# Nanobody design against a YbaB/EbfC family protein

A lone tyrosine sits on a β-strand of the target, a YbaB/EbfC family nucleoid-associated protein from Bacteroidota. Around it lie polar strand residues, with a helix to one side. All structures and binding effects described here were computed, not measured.

Target sequence: MLNKLMGNLGPMKEVMDNTKKKLGAISVKGEAERGLVIVYANGNRRITEININQKLMDDGDKEAIEELVQIAINKALEHADSVNEMEMASAARNMIPGMF

Starting nanobody: QVQLQESGGGLVQPGGSLRLSCAASGSIFSIDQQGWYRQTPGNQRELVATIASSGEIKYADSLKGRFTISRENAENTVYLQMNSLKPEDTAIYYCKYLIPLTSYVFLPYWGQGTQVTVSS

Here is the predicted structure of the unmutated complex.
């Protein structure tokens, strides 16, 4: 068992590195208040864009804006987690056929 | 396969105007966002403007009032009108579309870029 795992470490690292690169190119979205705040993240859980509708900015309610941004960020991160887990599991499955 | 092609770049004198176009080919059922980015040698690609499927528009703060993003109602073409061009606007301009894979997952597509040079 250990010898099998040690023999796979190089290809496993390469597959995982390629998967991280793929995840970095994928965008996910989280929204709050029917799209008045939209946050994009990538599959590696990095926030890449925050869009706050100008109407919300014009209303000037700082606390409402902060709460909606937090909601949108957490939703984007939930979607990033889901995509990350799915892609990582898929990569591991393809590398060790029959394991799953 | 979606492919994007920019056009409208070129050489222009300071104070001049250019209109960039980005046309998409391939089957596109919906677009979540279209945008323009630019890059100078040795620097990271930076946002110029985006337009969302909702019509919401965002500009880089430094470009306020000089650049206008718009799109064709058929939604396969996005434009960037650039007025009052300055030498610092010299860059390669790229269009980017975000195409939905699911309700919350999107794939970015980039054009090859078009050179804009502002010089006397």
């Amino acid at each position: 068992m250990l010898n099998k795992l040690m023999g796979n470490l190089g290809p496993m690292k390469e597959v995982m590195d390629n998967t991280k690169k793929k995840l970095g190119a994928i965008s996910v979205k989280g929204e709050a208040e029917r799209g008045l705040v939209i946050v994009y993240a990538n599959g590696n859980r990095r926030i890449t864009e925050i869009n706050i509708n100008q109407k919300l900015m014009d209303d000037g309610d700082k606390e409402a804006i902060e709460e909606l941004v937090q909601i949108a960020i957490n939703k984007a991160l939930e979607h990033a987690d889901s995509v990350n887990e799915m892609e990582m599991a898929s990569a591991a499955r393809n590398m060790i056929p029959g394991m799953f | 396969q979606v492919q994007l092609q920019e056009s409208g770049g070129g050489l222009v004198q300071p104070g001049g105007s250019l209109r960039l176009s980005c046309a998409a080919s391939g089957s596109i059922f919906s677009i979540d966002q279209q945008g323009w980015y630019r890059q100078t040698p040795g620097n990271q690609r930076e946002l110029v403007a985006t337009i969302a499927s909702s019509g919401e528009i965002k500009y880089a703060d430094s470009l306020k009032g000089r650049f206008t993003i718009s799109r064709e109602n058929a939604e396969n073409t996005v434009y960037l009108q650039m007025n009052s061009l300055k030498p610092e606007d010299t860059a390669i301009y790229y269009c980017k579309y975000l195409i939905p894979l699911t309700s919350y997952v999107f794939l970015p597509y980039w054009g090859q870029g078009t050179q804009v040079t502002v010089s006397s």

Numbering runs sequentially along each chain and follows no antibody scheme. In the starting model, the nanobody's CDR1 met the target's Lys29, Tyr40 and Glu49, CDR2 reached its Ile50 and Asn53, and CDR3 paired with the strand carrying Ser27 and Lys29. Each step edited the nanobody and was compared with the parent, the best design up to that point.

## 1. Gln33Leu

Gln33 in CDR1 hydrogen-bonded to the target's Glu49. Predicted binding after Gln33Leu was weaker, and the edit was dropped. Leucine only grazed the target's Tyr40 and Glu49. It cannot donate a side-chain hydrogen bond, so the carboxylate probably lost a useful partner.

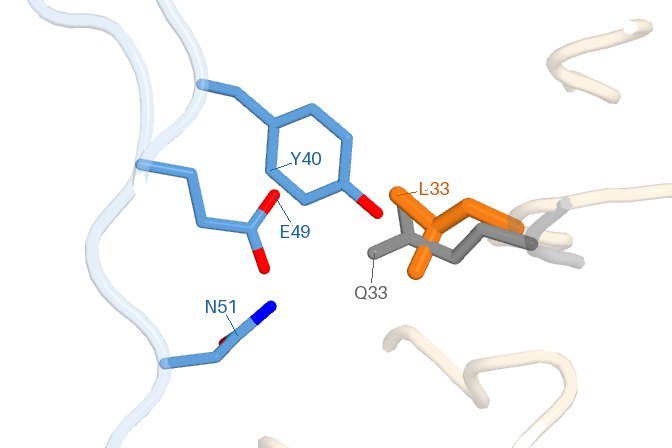
Gln33Leu near Tyr40, Glu49 and Asn51, with the old side chain gray, the new one orange and target residues blue. Here and below, any dashes link polar atoms that lie close in one sampled model; the text follows the consensus of the predictions, so the two can differ.

## 2. Glu56Gly

Glu56 in CDR2 lay against the target's Asn53 and hydrogen-bonded to it. For Glu56Gly, the computed verdict was favorable, and this design became the parent.

The glycine backbone bonded to the target's Asn51. Elsewhere, the nanobody's Thr50 gained a hydrogen bond to Glu49, while its Asp32 and Gln33 packed against Lys29 and Tyr40, respectively. Removing the side chain may have let CDR2 settle closer to the strand.

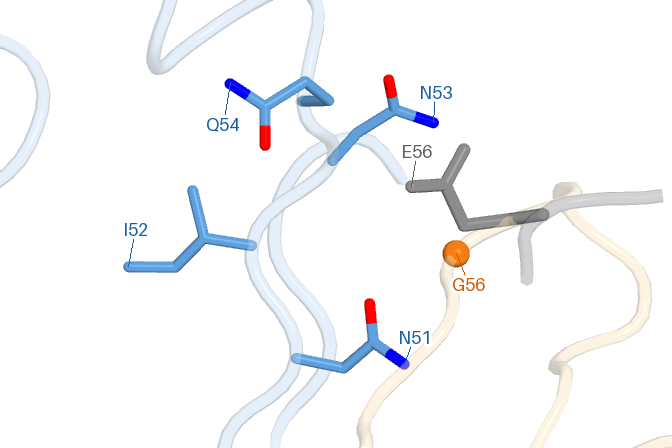
Glu56Gly beside the target's Asn51, Ile52, Asn53 and Gln54.

## 3. Tyr104Pro and Val105Ile

In CDR3, Tyr104 made a backbone hydrogen bond with the target's Lys29 and rested on His79, while Val105 brushed target residues 26 to 28. The variant was predicted to bind about as tightly as the parent, which was retained.

Pro104 packed against the target's Val28, His79 and Val83, and Ile105 against Ile26 and Val83. This nonpolar contact may have offset the loss of the Lys29 bond and of the nanobody's Pro108 contact with Ala25.

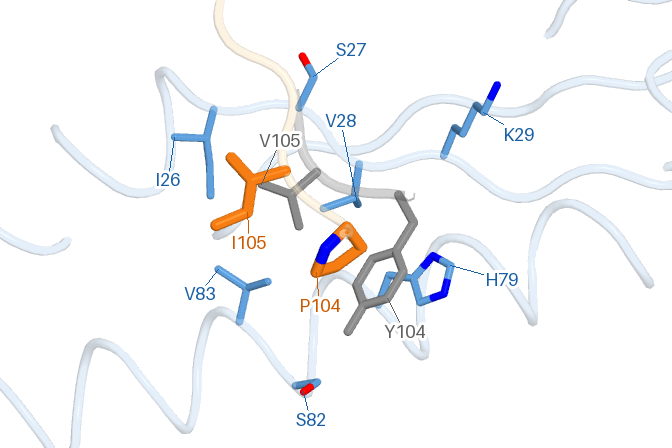
Tyr104Pro and Val105Ile among target residues including Ile26, Val28, His79 and Val83.

## 4. Gln33Val and Phe106Asn

Gln33 touched the target's Tyr40 and bonded to Glu49. Phe106 in CDR3 covered target residues 27 to 29 and paired with the Ser27 backbone. Modelled binding after these edits was far weaker, and both were discarded.

Val33 kept only Tyr40, and Asn106 only Ser27. The hydrogen bonds from the nanobody's Thr50 and Gly56 vanished too. Losing a polar partner and a nonpolar cover together was probably costly, though the blame could not be divided.

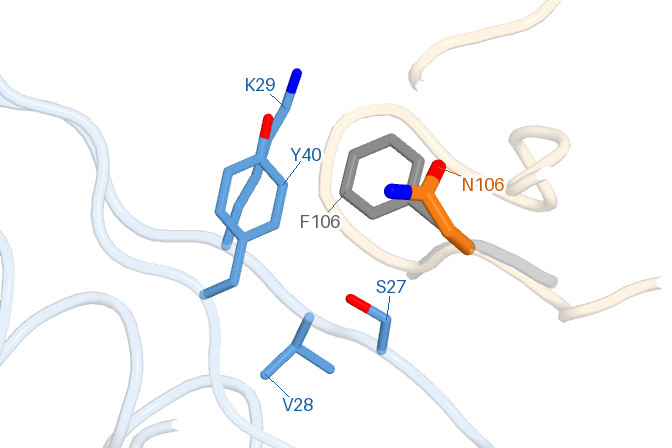
Phe106Asn over the target's Ser27, Val28, Lys29 and Tyr40.

## 5. Lys58Asn

Lys58 in CDR2 lay against the target's Glu49. The predicted verdict on Lys58Asn was unfavorable, so the parent stood. Asparagine hardly reached Glu49, and the Gly56 bond to the target's Asn51 was lost, as was Asp32's packing on Lys29. In this background, the shorter, uncharged side chain apparently found nothing to replace lysine's contact.

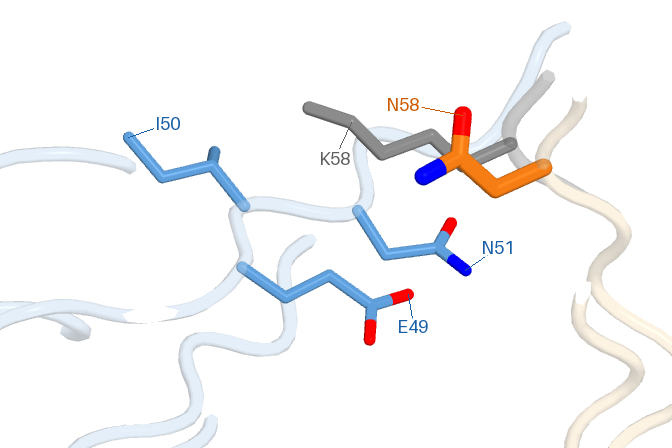
Lys58Asn next to the target's Glu49, Ile50 and Asn51.

## 6. Phe106Leu

Phe106 lay across the target's Ser27, Val28 and Lys29. The Phe106Leu complex was predicted to be tighter than the parent's, and the edit was carried forward.

Leucine kept the backbone bond to Ser27 and packed against Ser27, Lys29 and now Tyr40, giving up Val28. A branched nonpolar side chain may fit between the lysine's carbon chain and the tyrosine better than a flat ring does.

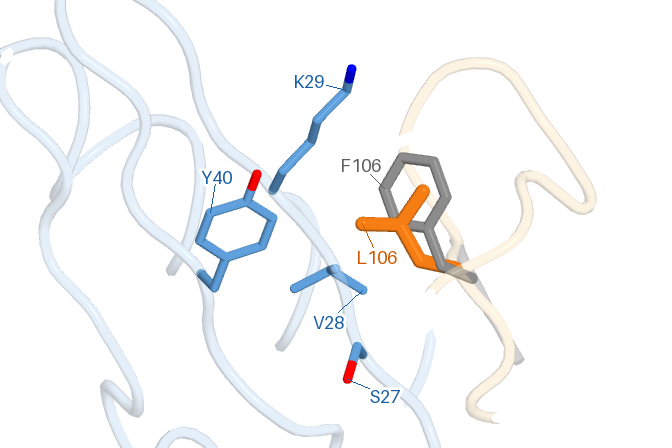
Phe106Leu with the target's Ser27, Val28, Lys29 and Tyr40.

## 7. Ser103Asn and Tyr104Ala

Ser103 in CDR3 skimmed the target's Lys29, while Tyr104 bonded to that residue's backbone and leaned on His79. Binding after the pair was expected to be weaker, and neither was kept. Both new residues had the same partners as the old. Alanine offers His79 less surface, but the contacts did not clearly explain the decline.

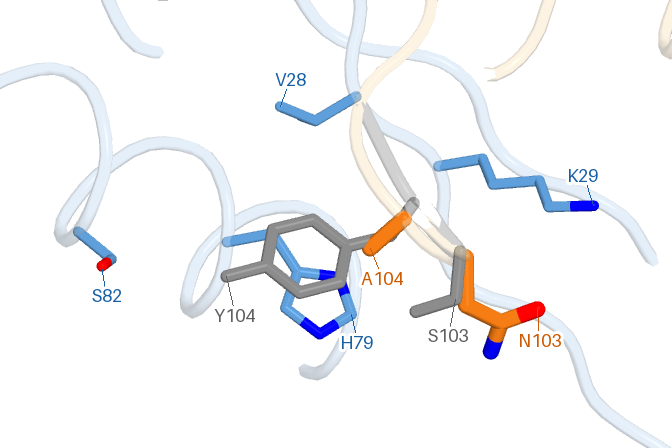
Tyr104Ala and Ser103Asn near the target's Val28, Lys29, His79 and Ser82.

## 8. Thr50Ile and Tyr104Arg

Thr50 in CDR2 packed against the target's Glu49 and bonded to it, and Tyr104 held Lys29 and His79. The computed verdict was strongly unfavorable, leaving the parent in place.

Ile50, lacking a hydroxyl, scarcely met Glu49, and the nanobody's Lys58 lost that contact too. Arg104 stayed on His79 without the Lys29 backbone bond. New packing by Val105 and Leu107 on the target's Ile26 apparently could not offset losses at both ends of the site.

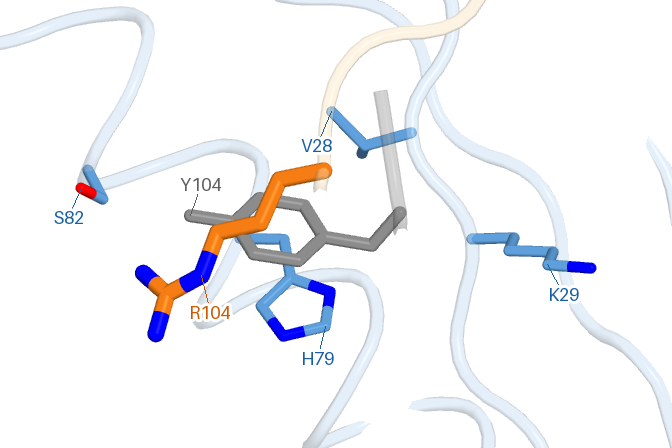
Tyr104Arg near the target's Val28, Lys29, His79 and Ser82.

## 9. Thr50Ser and Gly56Val

Thr50 engaged the target's Glu49, and the Gly56 backbone bonded to Asn51. The variant was modelled as binding less tightly than the parent and was set aside.

Ser50 kept the hydrogen bond but not the packing. Val56 traded the backbone bond for packing on the target's Asn51 and Asn53. Either loss could have outweighed the new bonds from the nanobody's Gln33 to Tyr40 and Lys58 to the Ile50 backbone.

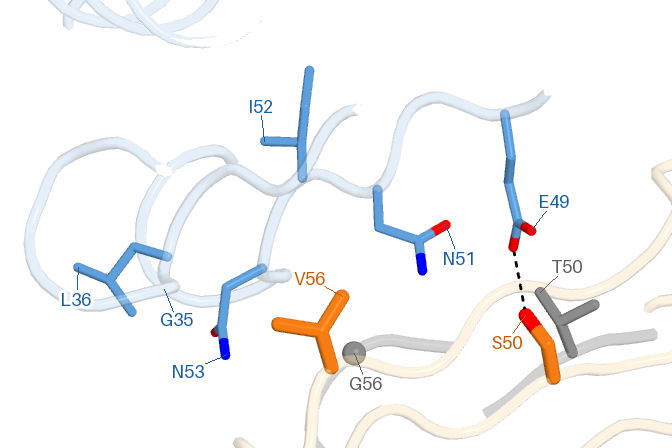
Gly56Val and Thr50Ser beside target residues including Glu49, Asn51 and Asn53.

## 10. Pro108Ile

Pro108 in CDR3 rested on the target's Ala25. Predicted binding after Pro108Ile was weaker, so proline stayed. Isoleucine touched both Ala25 and Ser27, so lost contact was not the explanation. Proline's restricted backbone may help hold the loop in shape.

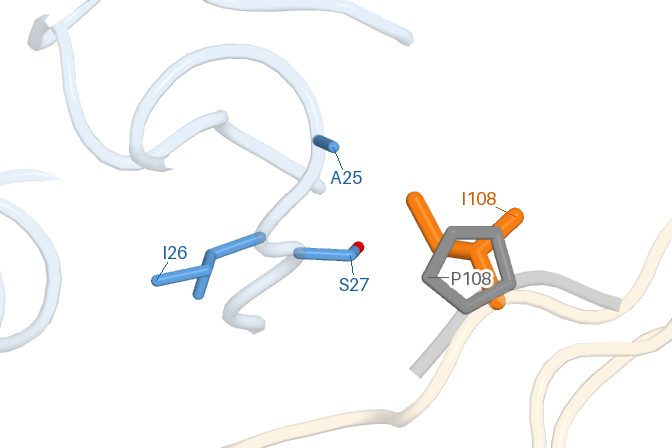
Pro108Ile by the target's Ala25, Ile26 and Ser27.

## 11. Gly55Leu and Gly56Glu

Gly55 in CDR2 lightly touched the target's Asn53, and Gly56 bonded to Asn51. The modelled verdict was unfavorable, and both glycines were retained.

Leu55 found no lasting partner. Glu56 packed on the target's Asn51 and Asn53 and bonded to the Gln54 backbone, while Lys58 gained a bond to the Ile50 backbone. However, the Asn51 bond and Thr50's packing on Glu49 disappeared. This turn may need glycine's small size or backbone freedom.

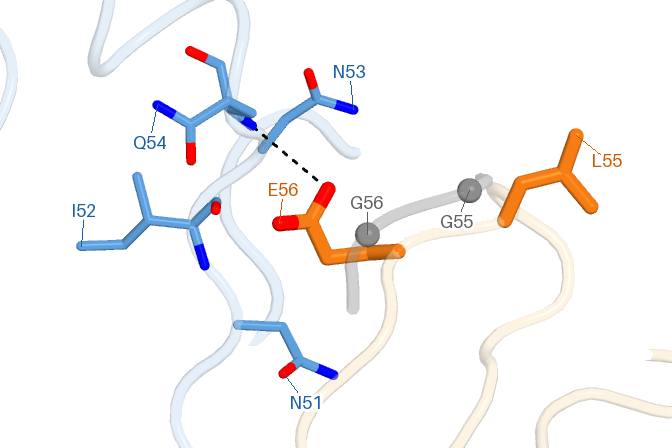
Gly56Glu and Gly55Leu near the target's Asn51, Ile52, Asn53 and Gln54.

## 12. Gln33Trp

Gln33 packed on the target's Tyr40 and bonded to Glu49. The Gln33Trp variant was expected to bind about as tightly as the parent and was not adopted.

Tryptophan, whose ring NH can donate a hydrogen bond, preserved both interactions. The nanobody's Ala52 gained packing on Tyr40 and Asn51, and its Asp32 a backbone bond to Tyr40, while Thr50 lost packing on Glu49. Keeping the donor seemed to matter more than size.

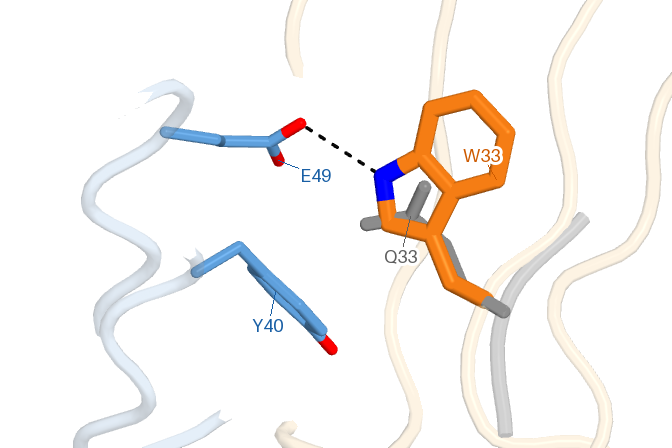
Gln33Trp with the target's Tyr40 and Glu49.

## 13. Gly56Leu

Gly56 held the target's Asn51 through its backbone. Computed binding after Gly56Leu was weaker, and the edit was rejected. Leucine packed on Asn51 and Asn53 without that bond, and both Thr50 and Lys58 stopped packing on the target's Glu49. The added bulk probably propped CDR2 away from the strand.

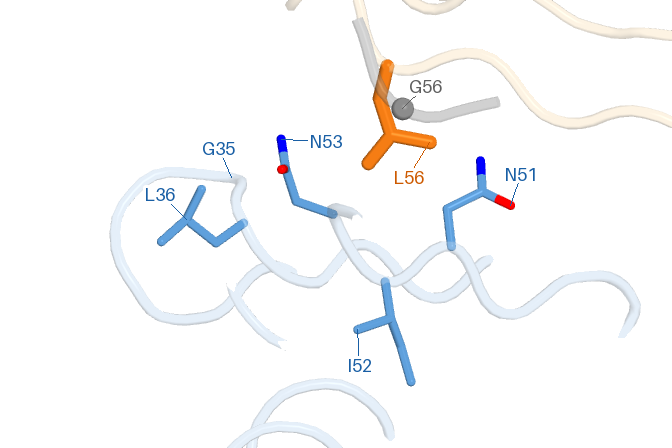
Gly56Leu among target residues including Leu36, Asn51 and Asn53.

## 14. Thr50His and Ile57Thr

Thr50 bonded to the target's Glu49, while Ile57 in CDR2 grazed Asn51. The predicted verdict was unfavorable, and the parent was unchanged. His50 made only marginal contact with Glu49, Thr57 had no stable partner, and Gly56 lost its Asn51 bond. Histidine can donate a hydrogen bond, but its ring may not fit where a small hydroxyl did.

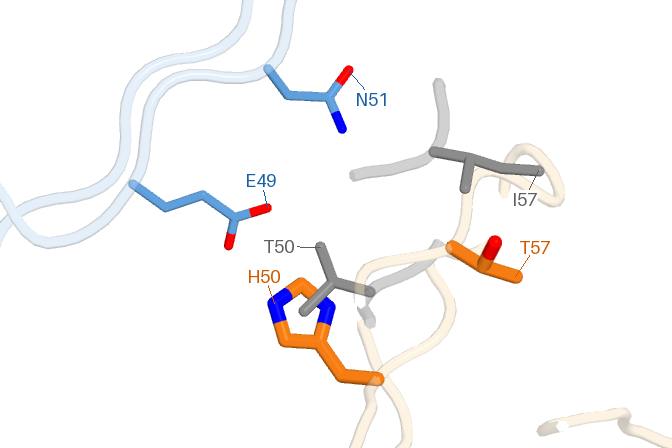
Thr50His and Ile57Thr near the target's Glu49 and Asn51.

## 15. Gly56Glu

This edit restored the starting residue where Gly56 bonded to the target's Asn51. The variant was predicted to bind less tightly than the parent, so glycine remained. Glutamate bonded to the target's Asn53 and the Gln54 backbone, but the Asn51 bond and Thr50's packing on Glu49 were lost. As in step 2, close backbone approach seemed worth more than side-chain bonds.

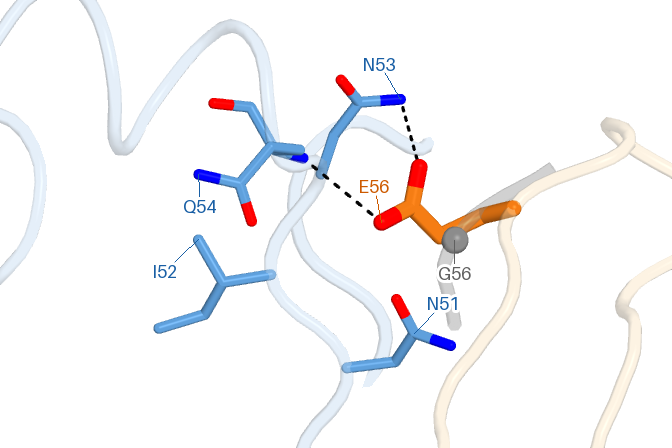
Gly56Glu beside the target's Asn51, Ile52, Asn53 and Gln54.

## 16. Ile57Val and Tyr104Arg

Ile57 brushed the target's Asn51, and Tyr104 engaged Lys29 and His79. Modelled binding after these edits was weaker, and neither was taken forward.

Val57 remained peripheral. Arg104 kept His79 and bonded to the target's Ser82, and Val105 packed on Ile26, but the Lys29 backbone bond was again absent. That loss may have mattered, although step 3 had tolerated it alongside broader nonpolar packing.

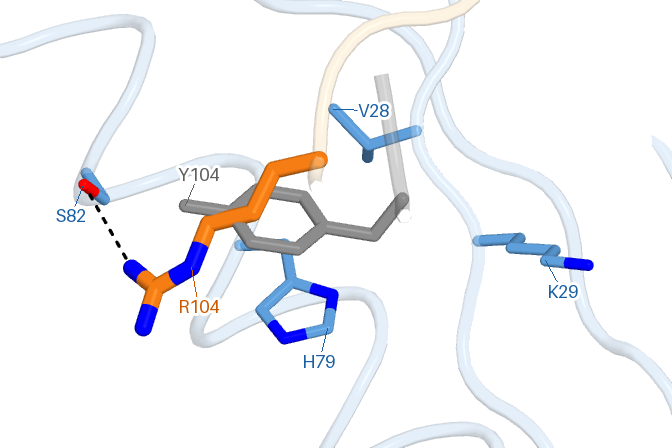
Tyr104Arg with the target's Val28, Lys29, His79 and Ser82.

## 17. Gln33Tyr and Leu106Thr

Gln33 met the target's Tyr40 and Glu49, and Leu106 covered Ser27, Lys29 and Tyr40. The computed verdict was strongly unfavorable, and the pair was discarded.

Tyr33 kept both partners, including the Glu49 bond, while Thr106 lost Lys29. The nanobody's Thr50 and Lys58 stopped packing on Glu49, though Ala52 and Ser54 gained contacts with Asn51 and Ile38. A small polar residue at 106 was a plausible cause, as in step 4, but was never tested alone.

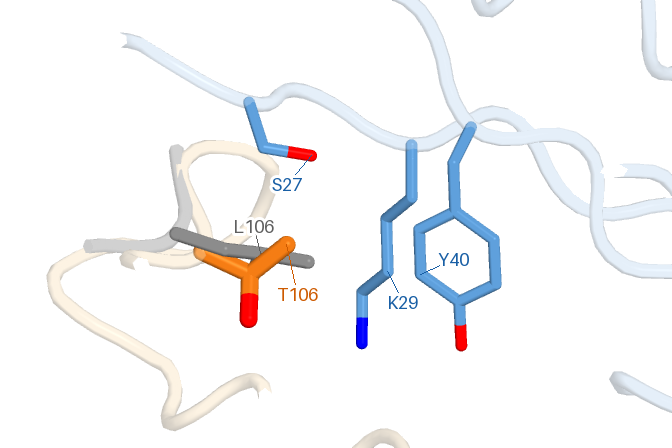
Leu106Thr near the target's Ser27, Lys29 and Tyr40.

## 18. Ser53Pro and Lys58Asn

The nanobody's Ser53 in CDR2 had no consistent target contact, and Lys58 lay against the target's Glu49. The variant was predicted to bind more tightly than the parent and replaced it.

Pro53 only skimmed the target's Ile38 and Tyr40. Asn58 hydrogen-bonded to Glu49 and the Ile50 backbone, and the nanobody's Ser54 gained a bond to Asn53. Lys58Asn alone had fared worse in step 5, so proline may have shaped the loop to position the asparagine. However, that earlier parent also lacked Leu106, and Ser53Pro was never isolated.

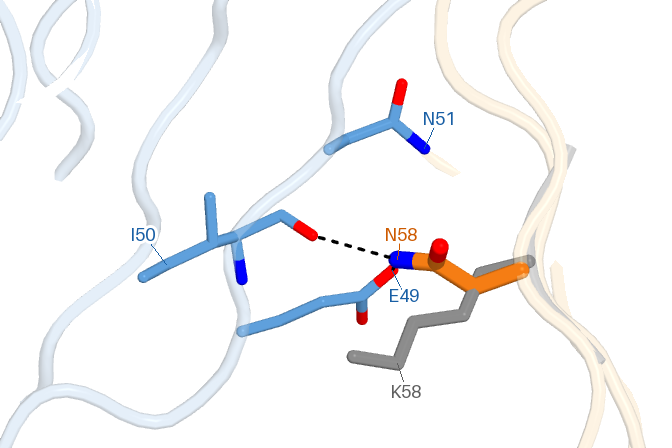
Lys58Asn with the target's Glu49, Ile50 and Asn51.

## The final design

The best design carried Ser53Pro, Glu56Gly, Lys58Asn and Phe106Leu. Its predicted binding was far stronger than that of the starting nanobody, and its interface was modelled with confidence.

Final sequence: QVQLQESGGGLVQPGGSLRLSCAASGSIFSIDQQGWYRQTPGNQRELVATIAPSGGINYADSLKGRFTISRENAENTVYLQMNSLKPEDTAIYYCKYLIPLTSYVLLPYWGQGTQVTVSS

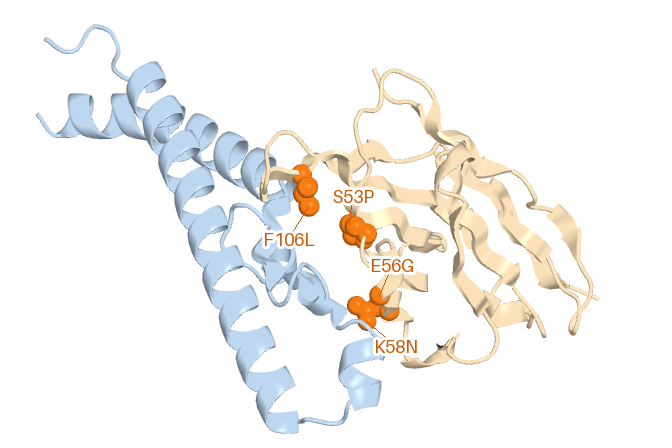
The final complex, with the target pale blue, the nanobody pale orange and side chains that differ from the start as orange spheres.

## What the target wants from a binder

Around the target's Glu49, the predictions favored well-placed hydrogen-bond donors: glutamine or tryptophan at nanobody position 33, threonine at 50, and asparagine at 58 when accompanied by Pro53. Along the target's Asn51 and Asn53, they favored a close-lying CDR2, with Gly56 bonding through its backbone and Ser54 supplying further polar contacts.

The target's Tyr40 and Lys29 were best served by leucine at 106, with Leu98 also packing on the tyrosine. Asp32, never varied, formed a salt bridge with Lys29 and a hydrogen bond with Tyr40. CDR3 paired its backbone with the target's Ser27 and Lys29, with Tyr104 on His79 and Pro108 on Ala25.

The predictions argued against any of the side chains tried at 56, leucine at 33 and isoleucine at 108. On the weaker evidence of paired edits, they also disfavored small polar residues at 106, arginine or alanine at 104, and replacing Thr50.